Substitutions in a nanobody against a Rhodobacter recombinase domain-containing protein

Target sequence: MDSPLRIIGFYWTLPVPWRGFTRLPGGIDEAAAASRSIRYQRERVWRWAKDEGGQVVAEEAFLETRADRGTSAILPEVERLLAKAEAMGATLAVVNFAESFHWRPHASLWGRLQAAPRVMALDPVPVLIDGQIFDPVTHFRAWGEMAAAHTALKPKAKAEMAARIRRMKDTGASYAEIAKALNAEGVTTPGGKPWRADNLRKLLAAL

Starting nanobody (VHH) sequence: EVQLVESGGGLVQAGGSLRLSCVASGISSSSYAMAWYRQPPGNERDWVATILRSSSKYADSVKGRFTVSRDNAKNTLYLQMNSLEPEDTATYYCWDLQRKIWGQGTLVTVSS

Computed backbone of the complex, before any changes:
């Protein structure tokens, strides 16, 4: 072999809005620190690269636009990375989770990558991270249970907030005064956004 | 200068097998990343398989029937083609993904 295989690692994850995870840091080290999923994918790709006698020459991470599925929003980044891989004579390495979990397969991503000659799909095997075995099956099952629990609690949290807002309204406060008070306390909507007079009014009207 | 030379093509009946070879010359070794493509008569060149040091990937149309392999000591890439079908009729090319070099091709004709 005249030169080592050049590898681009590509990682992606879903946002977790109920935990405030809706943005990725710009640097790959910081993104891996912010996301166990990205950290896992990086470790998986780097270990595969070592086994192939290859060199990781670039890394990119993508945060999806929906919390529950992969979307076509990833495709512009994928096209850019495929062009970069072509220019560098590199292989694009991507972990494929679709077969291992009850997630919706990332149809947009794998529809594009399935036949791409420079793409290697890596199976999501357990890896050692910080002295502990990370098992993606266990991790994604636990994440799925947490997401389902959050969805099931959402109507209760809405009802509790509506009751609090109604009690404040019964004291004669305007919706603008209530929004100001809640925001000053750091109390947000169930979706994590600041209160406004219009969304308070809408919440009570929906009851 | 670096050249890739395919061989092993020919005429075979449906259900039969062929093994194609691709030998790199003009250097001491082939690249890490190599691929097979094919061009059916009157059509565009289609990707068939990619092989790295140990990892490989196949187009859906050939999975389970074709196997790509390499012999680093002989500087040779192989494509074992089993259960051949008439739609596998094409000129087969090897491709060096790192150097971006095509071979000259070898014709495979599968008769029914």
């Amino acid at each position: 072999m005249d030169s080592p295989l050049r590898i681009i690692g590509f990682y992606w994850t879903l946002p977790v809005p109920w935990r405030g995870f809706t943005r990725l840091p710009g640097g790959i080290d910081e993104a891996a620190a912010a996301s166990r999923s990205i950290r896992y994918q990086r470790e998986r790709v780097w270990r595969w690269a070592k086994d192939e006698g290859g060199q990781v020459v670039a890394e990119e991470a993508f945060l999806e636009t929906r919390a529950d599925r992969g979307t076509s929003a990833i495709l512009p980044e994928v096209e850019r990375l495929l062009a970069k891989a072509e220019a560098m004579g590199a292989t694009l390495a991507v972990v494929n989770f679709a077969e291992s979990f009850h997630w919706r397969p990332h149809a947009s991503l794998w529809g594009r990558l399935q036949a791409a000659p420079r793409v290697m799909a890596l199976d999501p095997v357990p890896v050692l991270i910080d002295g502990q075995i990370f098992d993606p099956v266990t991790h994604f099952r636990a994440w799925g249970e947490m997401a389902a629990a959050h969805t099931a609690l959402k109507p209760k949290a809405k009802a509790e907030m509506a009751a609090r807002i109604r009690r404040m309204k019964d004291t004669g406060a305007s919706y603008a005064e209530i929004a100001k008070a809640l925001n000053a306390e750091g109390v947000t909507t169930p979706g994590g956004k600041p209160w406004r007079a219009d969304n308070l009014r809408k919440l009570l009207a929906a009851l | 200068e670096v050249q890739l030379v395919e061989s092993g093509g020919g005429l075979v009946q449906a259900g039969g097998s062929l093994r194609l070879s691709c030998v790199a010359s003009g250097i001491s070794s082939s690249s890490y990343a190599m691929a097979w493509y094919r061009q059916p008569p009157g059509n565009e060149r289609d990707w068939v398989a990619t092989i790295l040091r140990s990892s490989s990937k196949y187009a859906d149309s050939v999975k389970g029937r074709f196997t790509v392999s390499r012999d680093n000591a002989k500087n040779t890439l192989y494509l074992q083609m089993n259960s051949l079908e008439p739609e596998d009729t094409a000129t087969y090319y090897c491709w060096d993904l790192q150097r971006k070099i095509w071979g000259q091709g070898t014709l495979v004709t599968v008769s029914s």

The site on the target takes in the N-terminal stretch from Met1 to Arg6, helical residues Trp48, Asp51 and Glu52, a patch around Glu86 and Thr91, and the segment from Leu113 to Met120. Numbering is sequential along each chain and follows no antibody scheme. All structures and binding outcomes here are predicted by computation, and none has been measured. Each variant is built on the running best and compared with it, and its substitutions are dropped unless it takes over.

What does Y32F/A33T do in CDR1? It is predicted to be very damaging. The nanobody's Tyr32 rests against target Met1 and its Ala33 grazes target Leu5, but the variant cannot be placed reliably. Either the lost hydroxyl or the bulkier threonine could be responsible.

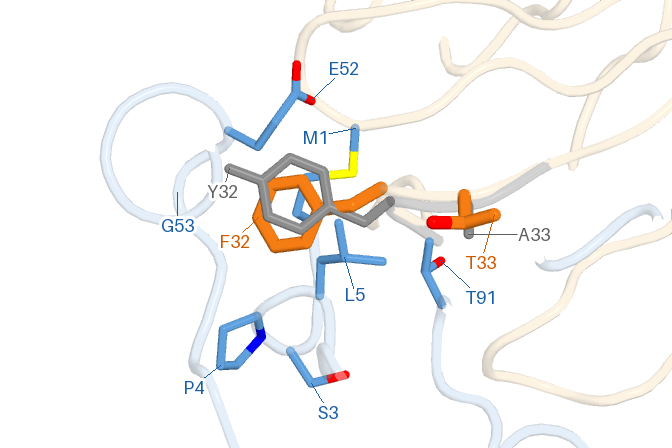
Y32F/A33T overlaid on the earlier pose near target Met1 and Leu5, with old side chains gray, new ones orange and target residues blue. Only one of the repeated predictions is pictured each time, with dashes for its possible hydrogen bonds; the description keeps to bonds found in a majority of the models.

How does I27K/S28A, also in CDR1, fare? It comes out ahead in the prediction and becomes the running best. Both old residues only brush target Asp2, and neither replacement keeps a stable contact. The nanobody's Arg99 also loses its salt bridge to Asp2, so the contacts do not explain the gain.

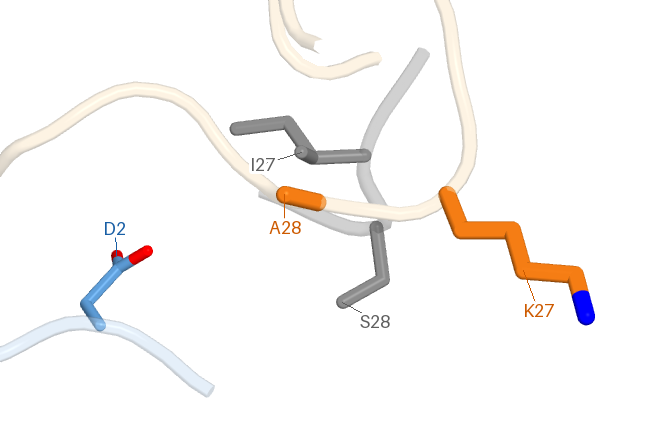
I27K/S28A beside target Asp2.

What follows from K57L/L97Q? It is expected to hurt badly, and no dependable complex emerges. In CDR2, Lys57 hydrogen-bonds to the backbone of target Leu113, Gln114, Ala116 and Val119, which a leucine side chain cannot do. In CDR3, Leu97 lies against target Arg118, and glutamine makes that surface more polar. Both changes may contribute.

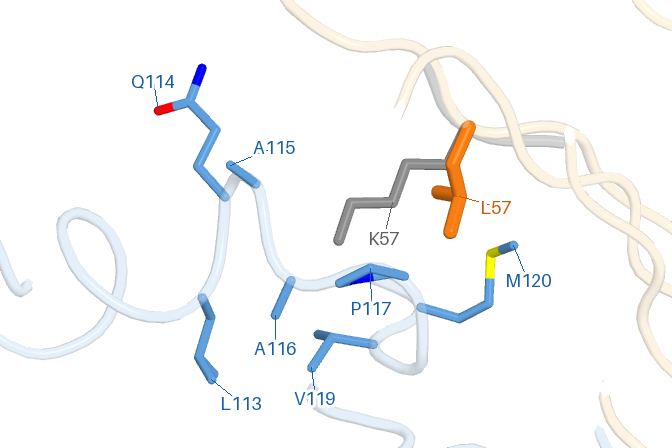
K57L overlaid on the earlier pose, with target Leu113 to Pro117, Val119 and Met120.

What about S56D alone? The variant falls far behind in the prediction, with no credible pose. Ser56 in CDR2 makes only glancing contact with target Met120, but a charged carboxylate may be costly beside that nonpolar side chain.

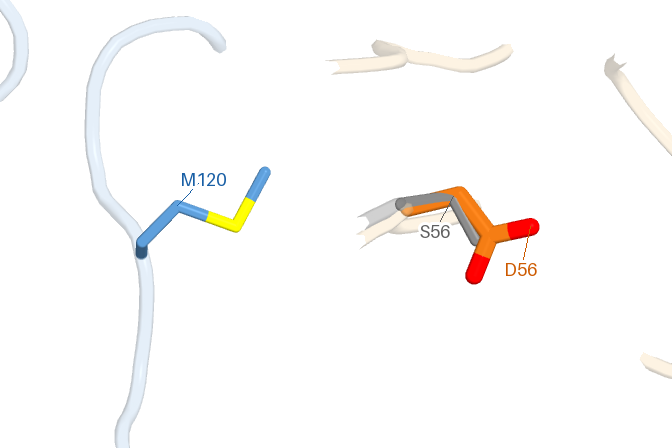
S56D overlaid on the earlier pose beside target Met120.

Where does S29V/L52I land? It is predicted to be strongly damaging. The nanobody's Leu52 nestles among target Leu5, Trp48 and Met120, whereas isoleucine trades Trp48 for Thr91. Nanobody Tyr37 also leaves target Pro117, and Val29 gives up serine's faint touch on target Asp2. Isoleucine branches closer to the backbone and may fit less well, though it is not tested alone.

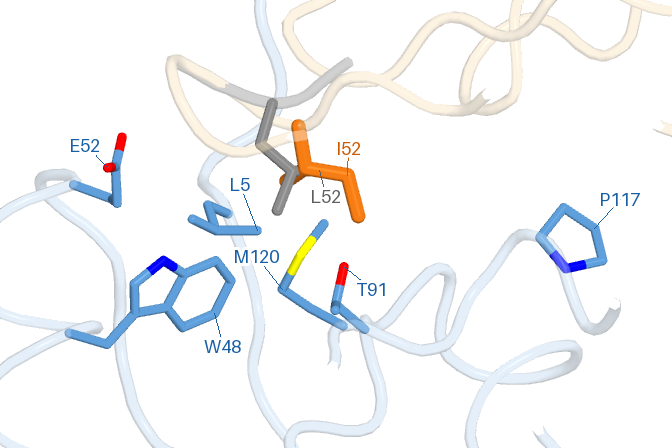
L52I among target Leu5, Trp48, Thr91 and Met120.

What is the effect of S55K/K100L? It is expected to hurt severely, leaving the docking uncertain. Ser55 in CDR2 hydrogen-bonds to target Trp48 and Glu52, and Lys100 in CDR3 to the backbone of target Glu86. Lysine may be too long for the first role, and leucine has no side-chain donor for the second.

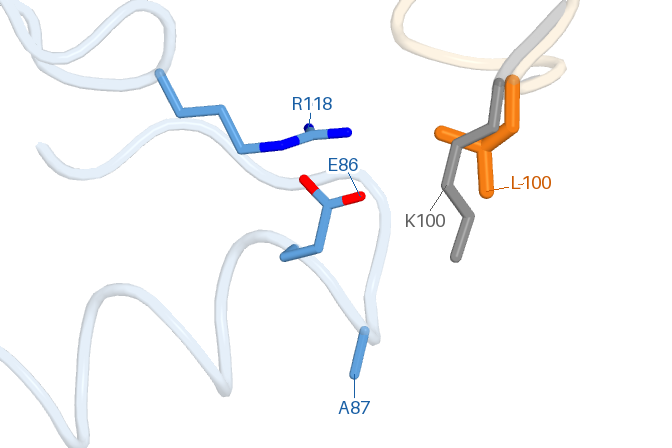
K100L overlaid on the earlier pose near target Glu86, Ala87 and Arg118.

How does S54K in CDR2 compare? It is predicted to be highly advantageous and becomes the running best. Serine hydrogen-bonds to target Glu52 through both side chain and backbone. Lysine keeps the backbone bond and adds one to the backbone of target Asp51. Its reach and positive charge plausibly suit this acidic stretch of helix, although no salt bridge appears.

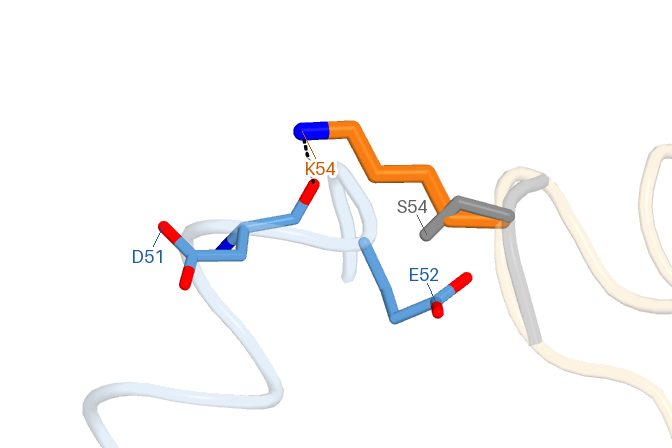
S54K with target Asp51 and Glu52.

What happens with L52I/K100N? It comes out far behind in the prediction. The nanobody's Asn100 keeps the bond to target Glu86 and adds one to Arg118, but its Ile52 loses target Met120. Nanobody Lys54 also loses its bonds to target Asp51 and Glu52, despite a new salt bridge from neighboring Arg53 to Glu52. As before, isoleucine may be unsettling CDR2.

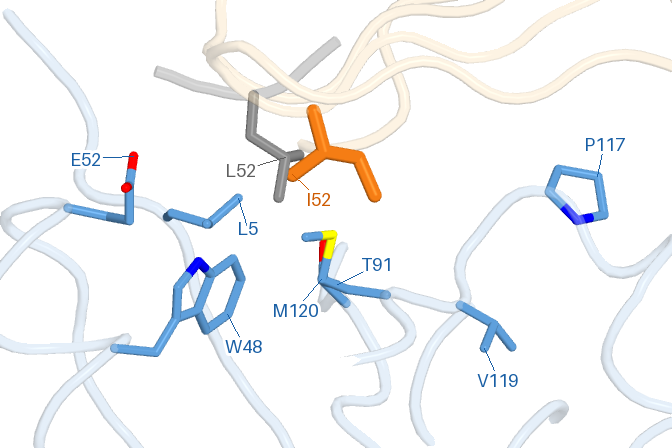
L52I near target Leu5, Trp48 and Met120.

What does R53P do in CDR2? It is predicted to be tolerated, with essentially no change, and is not kept. Arginine leans on target Glu52 and bonds to it through the backbone, while proline only skims target Glu52 and Leu5. New contacts from nanobody Tyr32 and Gln98 to the target's Pro4 to Arg6 stretch may offset the loss.

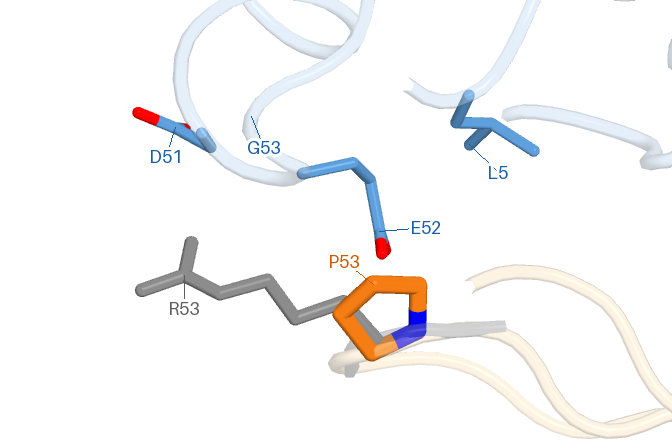
R53P near target Leu5, Asp51 and Glu52.

How does Y32F/Q98R turn out? It is expected to hurt. The nanobody's Phe32 sits more closely against target Asp2 than tyrosine does. In CDR3, Gln98 contacts target Leu5, whereas arginine lies against target Ser3 and Arg6. Bringing like charges together is a plausible cost, though phenylalanine may share the blame.

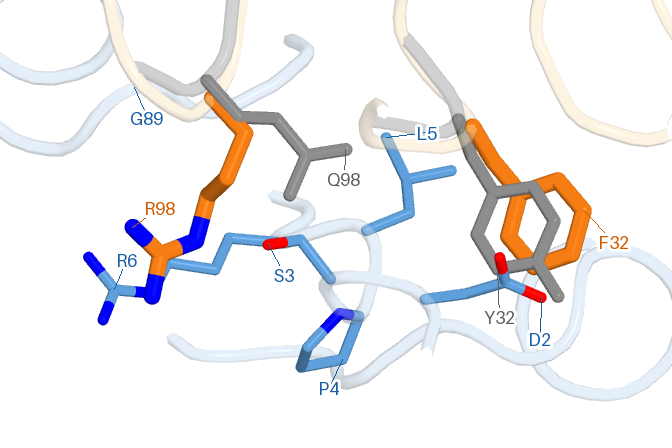
Y32F/Q98R along target Asp2 to Arg6.

What about T50M/L52R in CDR2? The prediction puts it far behind and finds no trustworthy pose. Methionine lacks the hydroxyl with which Thr50 can bond to the backbone of target Pro117. Arginine brings a charge to the largely nonpolar patch of target Leu5, Trp48 and Met120. Either could disrupt the interface.

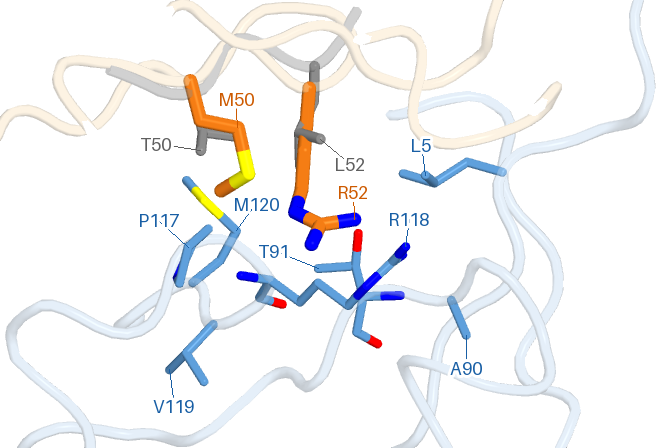
T50M/L52R overlaid on the earlier pose near target Leu5, Pro117 and Met120.

Where does S29H/R53V stand? It is predicted to be very damaging, with no settled binding mode. The nanobody's Ser29 only brushes target Asp2, and its Arg53 contacts target Glu52. Since proline is tolerated at 53, losing arginine is an unlikely explanation by itself. Histidine's bulk or valine's effect on loop shape may matter.

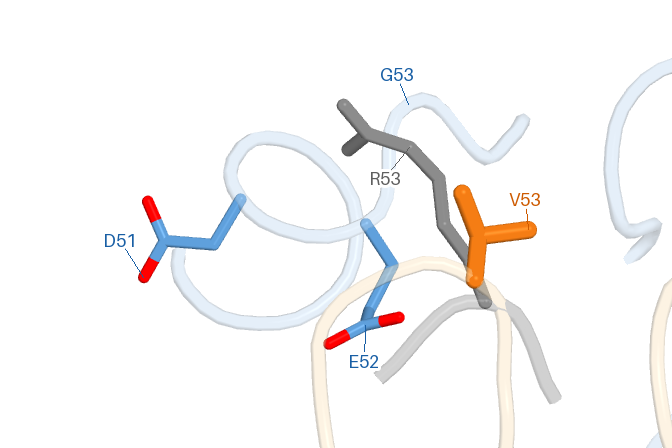
R53V near target Asp51, Glu52 and Gly53.

What comes of Y32H/R53P? It is expected to help and becomes the running best. The nanobody's His32 settles against target Pro4, replacing tyrosine's slight contact with Asp2, while Pro53 again only skims target Leu5 and Glu52. Because R53P alone is neutral, the gain points to the smaller histidine ring, at least when paired with proline.

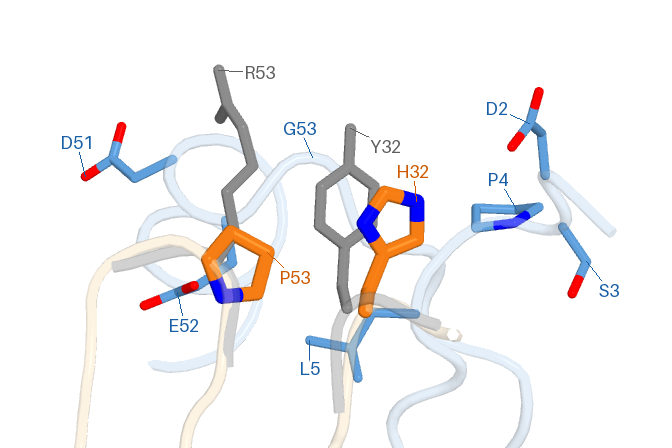
Y32H/R53P near target Asp2 to Leu5 and Glu52.

How does A33Y/L97Y fare? It is expected to hurt greatly, and the model cannot place it with confidence. The nanobody's Ala33 lies just within reach of target Leu5 and Thr91, and its Leu97 fits against target Arg118. A large aromatic ring may crowd either spot.

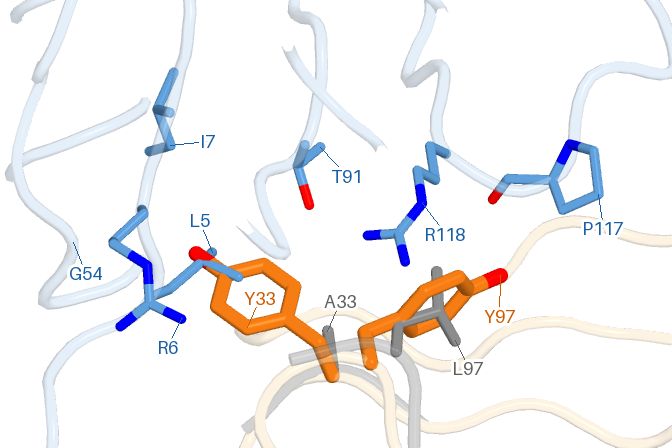
A33Y/L97Y overlaid on the earlier pose near target Leu5, Thr91 and Arg118.

What is the effect of T50S/R99I? It comes out behind in the prediction. The nanobody's Ser50 preserves the bond to target Pro117, and position 99 has no lasting target contact before or after. Nanobody Ser31 gains bonds to the target's N-terminal backbone, while His32 leaves target Pro4. That shift or threonine's missing methyl may matter, but the contacts give no clear cause.

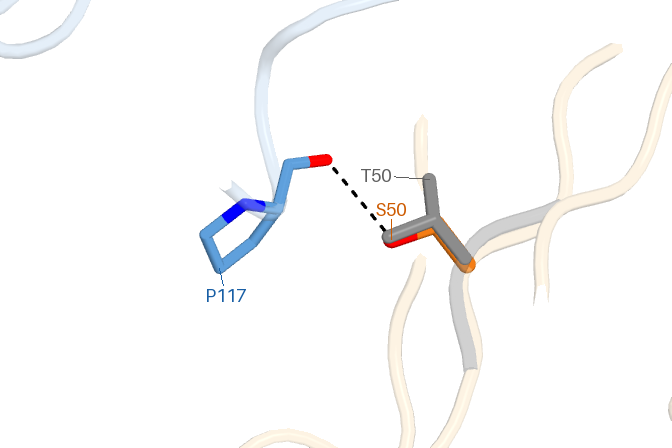
T50S beside target Pro117.

What happens with S55Y/K57Y in CDR2? It is predicted to be severely damaging and yields no reliable pose. Ser55 bonds to target Glu52, and Lys57 to the target backbone between Leu113 and Val119. Tyrosine is probably too bulky to replace the serine and cannot reproduce lysine's charged, multi-donor tip.

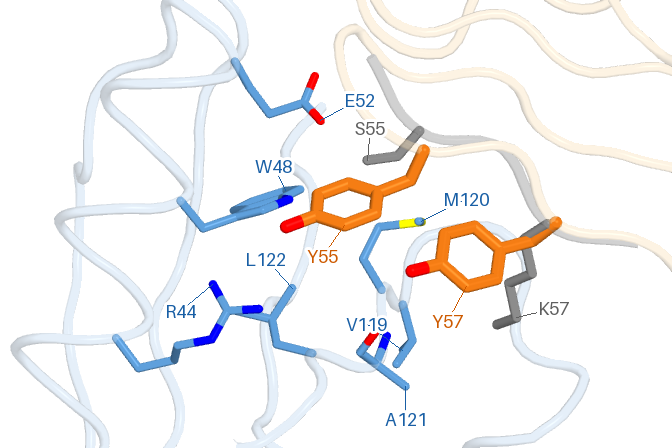
S55Y/K57Y overlaid on the earlier pose near target Trp48, Glu52, Val119 and Met120.

What does S30N/K57A do? It falls far behind in the prediction. The nanobody's Ala57 still touches target Met120 but makes none of lysine's hydrogen bonds, and CDR3 loses contacts with target Leu5 and Glu86. In CDR1, Asn30 gives up only a faint contact with target Met1, so the missing lysine is the likelier cause.

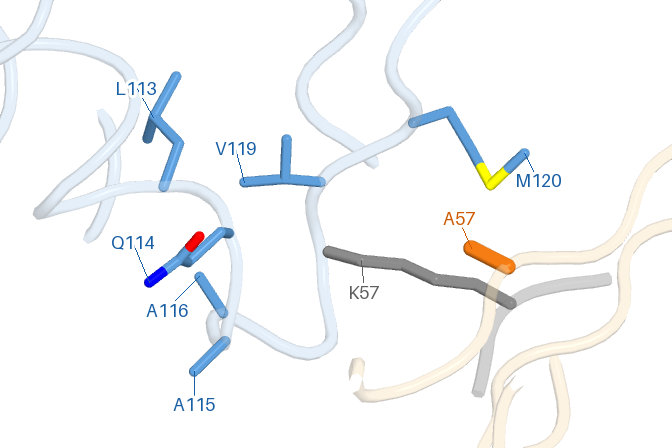
K57A with target Leu113 to Ala116, Val119 and Met120.

How does T50N compare? It is expected to hurt substantially. Asparagine keeps the bond to the backbone of target Pro117, yet nanobody Lys57 loses its bonds to target Leu113 and Gln114. The differently shaped side chain seems to preserve its own contact at a neighbor's expense.

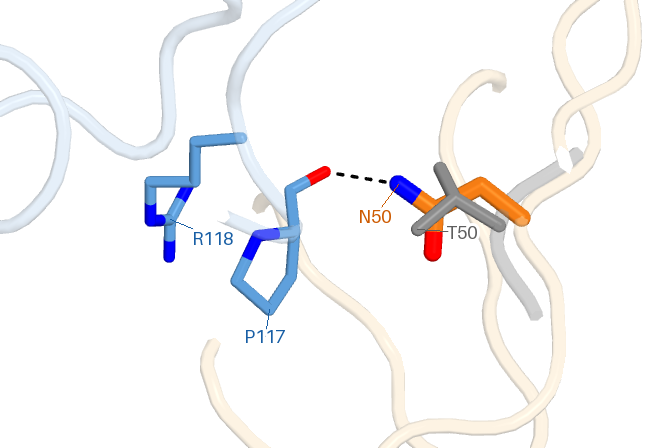
T50N beside target Pro117 and Arg118.

The best design overall carries I27K/S28A/Y32H/R53P/S54K. It comes out far ahead of the start in the prediction, with a confidently modelled interface.

Final sequence: EVQLVESGGGLVQAGGSLRLSCVASGKASSSHAMAWYRQPPGNERDWVATILPKSSKYADSVKGRFTVSRDNAKNTLYLQMNSLEPEDTATYYCWDLQRKIWGQGTLVTVSS

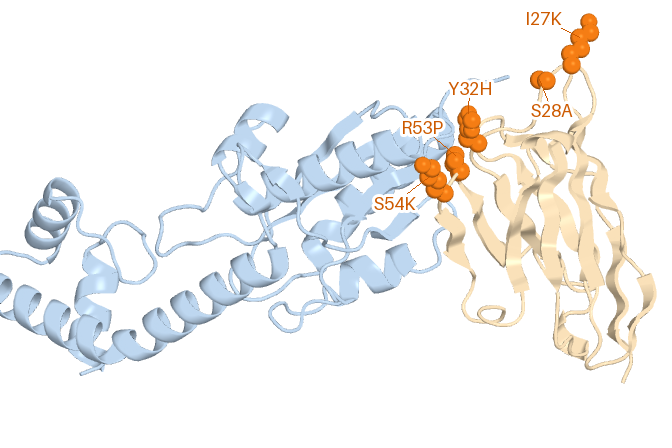
The final complex, with the target pale blue, the nanobody pale orange and side chains that differ from the start as orange spheres.

The predictions favor an interface centered on CDR2. They favor lysine at 57 to bond to the target backbone from Leu113 to Val119, leucine at 52 against target Leu5, Trp48 and Met120, and threonine at 50 beside target Pro117. The target's acidic Asp51 and Glu52 are best met by lysine at 54 and a small serine at 55. Of these positions, only 50 and 54 are tested singly.

Around that core, the favored design sets His32, paired with Pro53, against target Pro4. Its framework Tyr37 and Trp47 cover target Pro117, and Asp60 bonds to target Gln114. In CDR3, Leu97 meets target Arg118, neutral Gln98 meets Pro4 and Leu5, and Lys100 reaches Glu86.

The predictions disfavor aspartate at 56 and asparagine at 50. On the evidence of paired substitutions, they also disfavor replacing Lys57, putting isoleucine or arginine at 52, adding bulk at 33 or 55, and placing a positive charge at 98 beside target Arg6.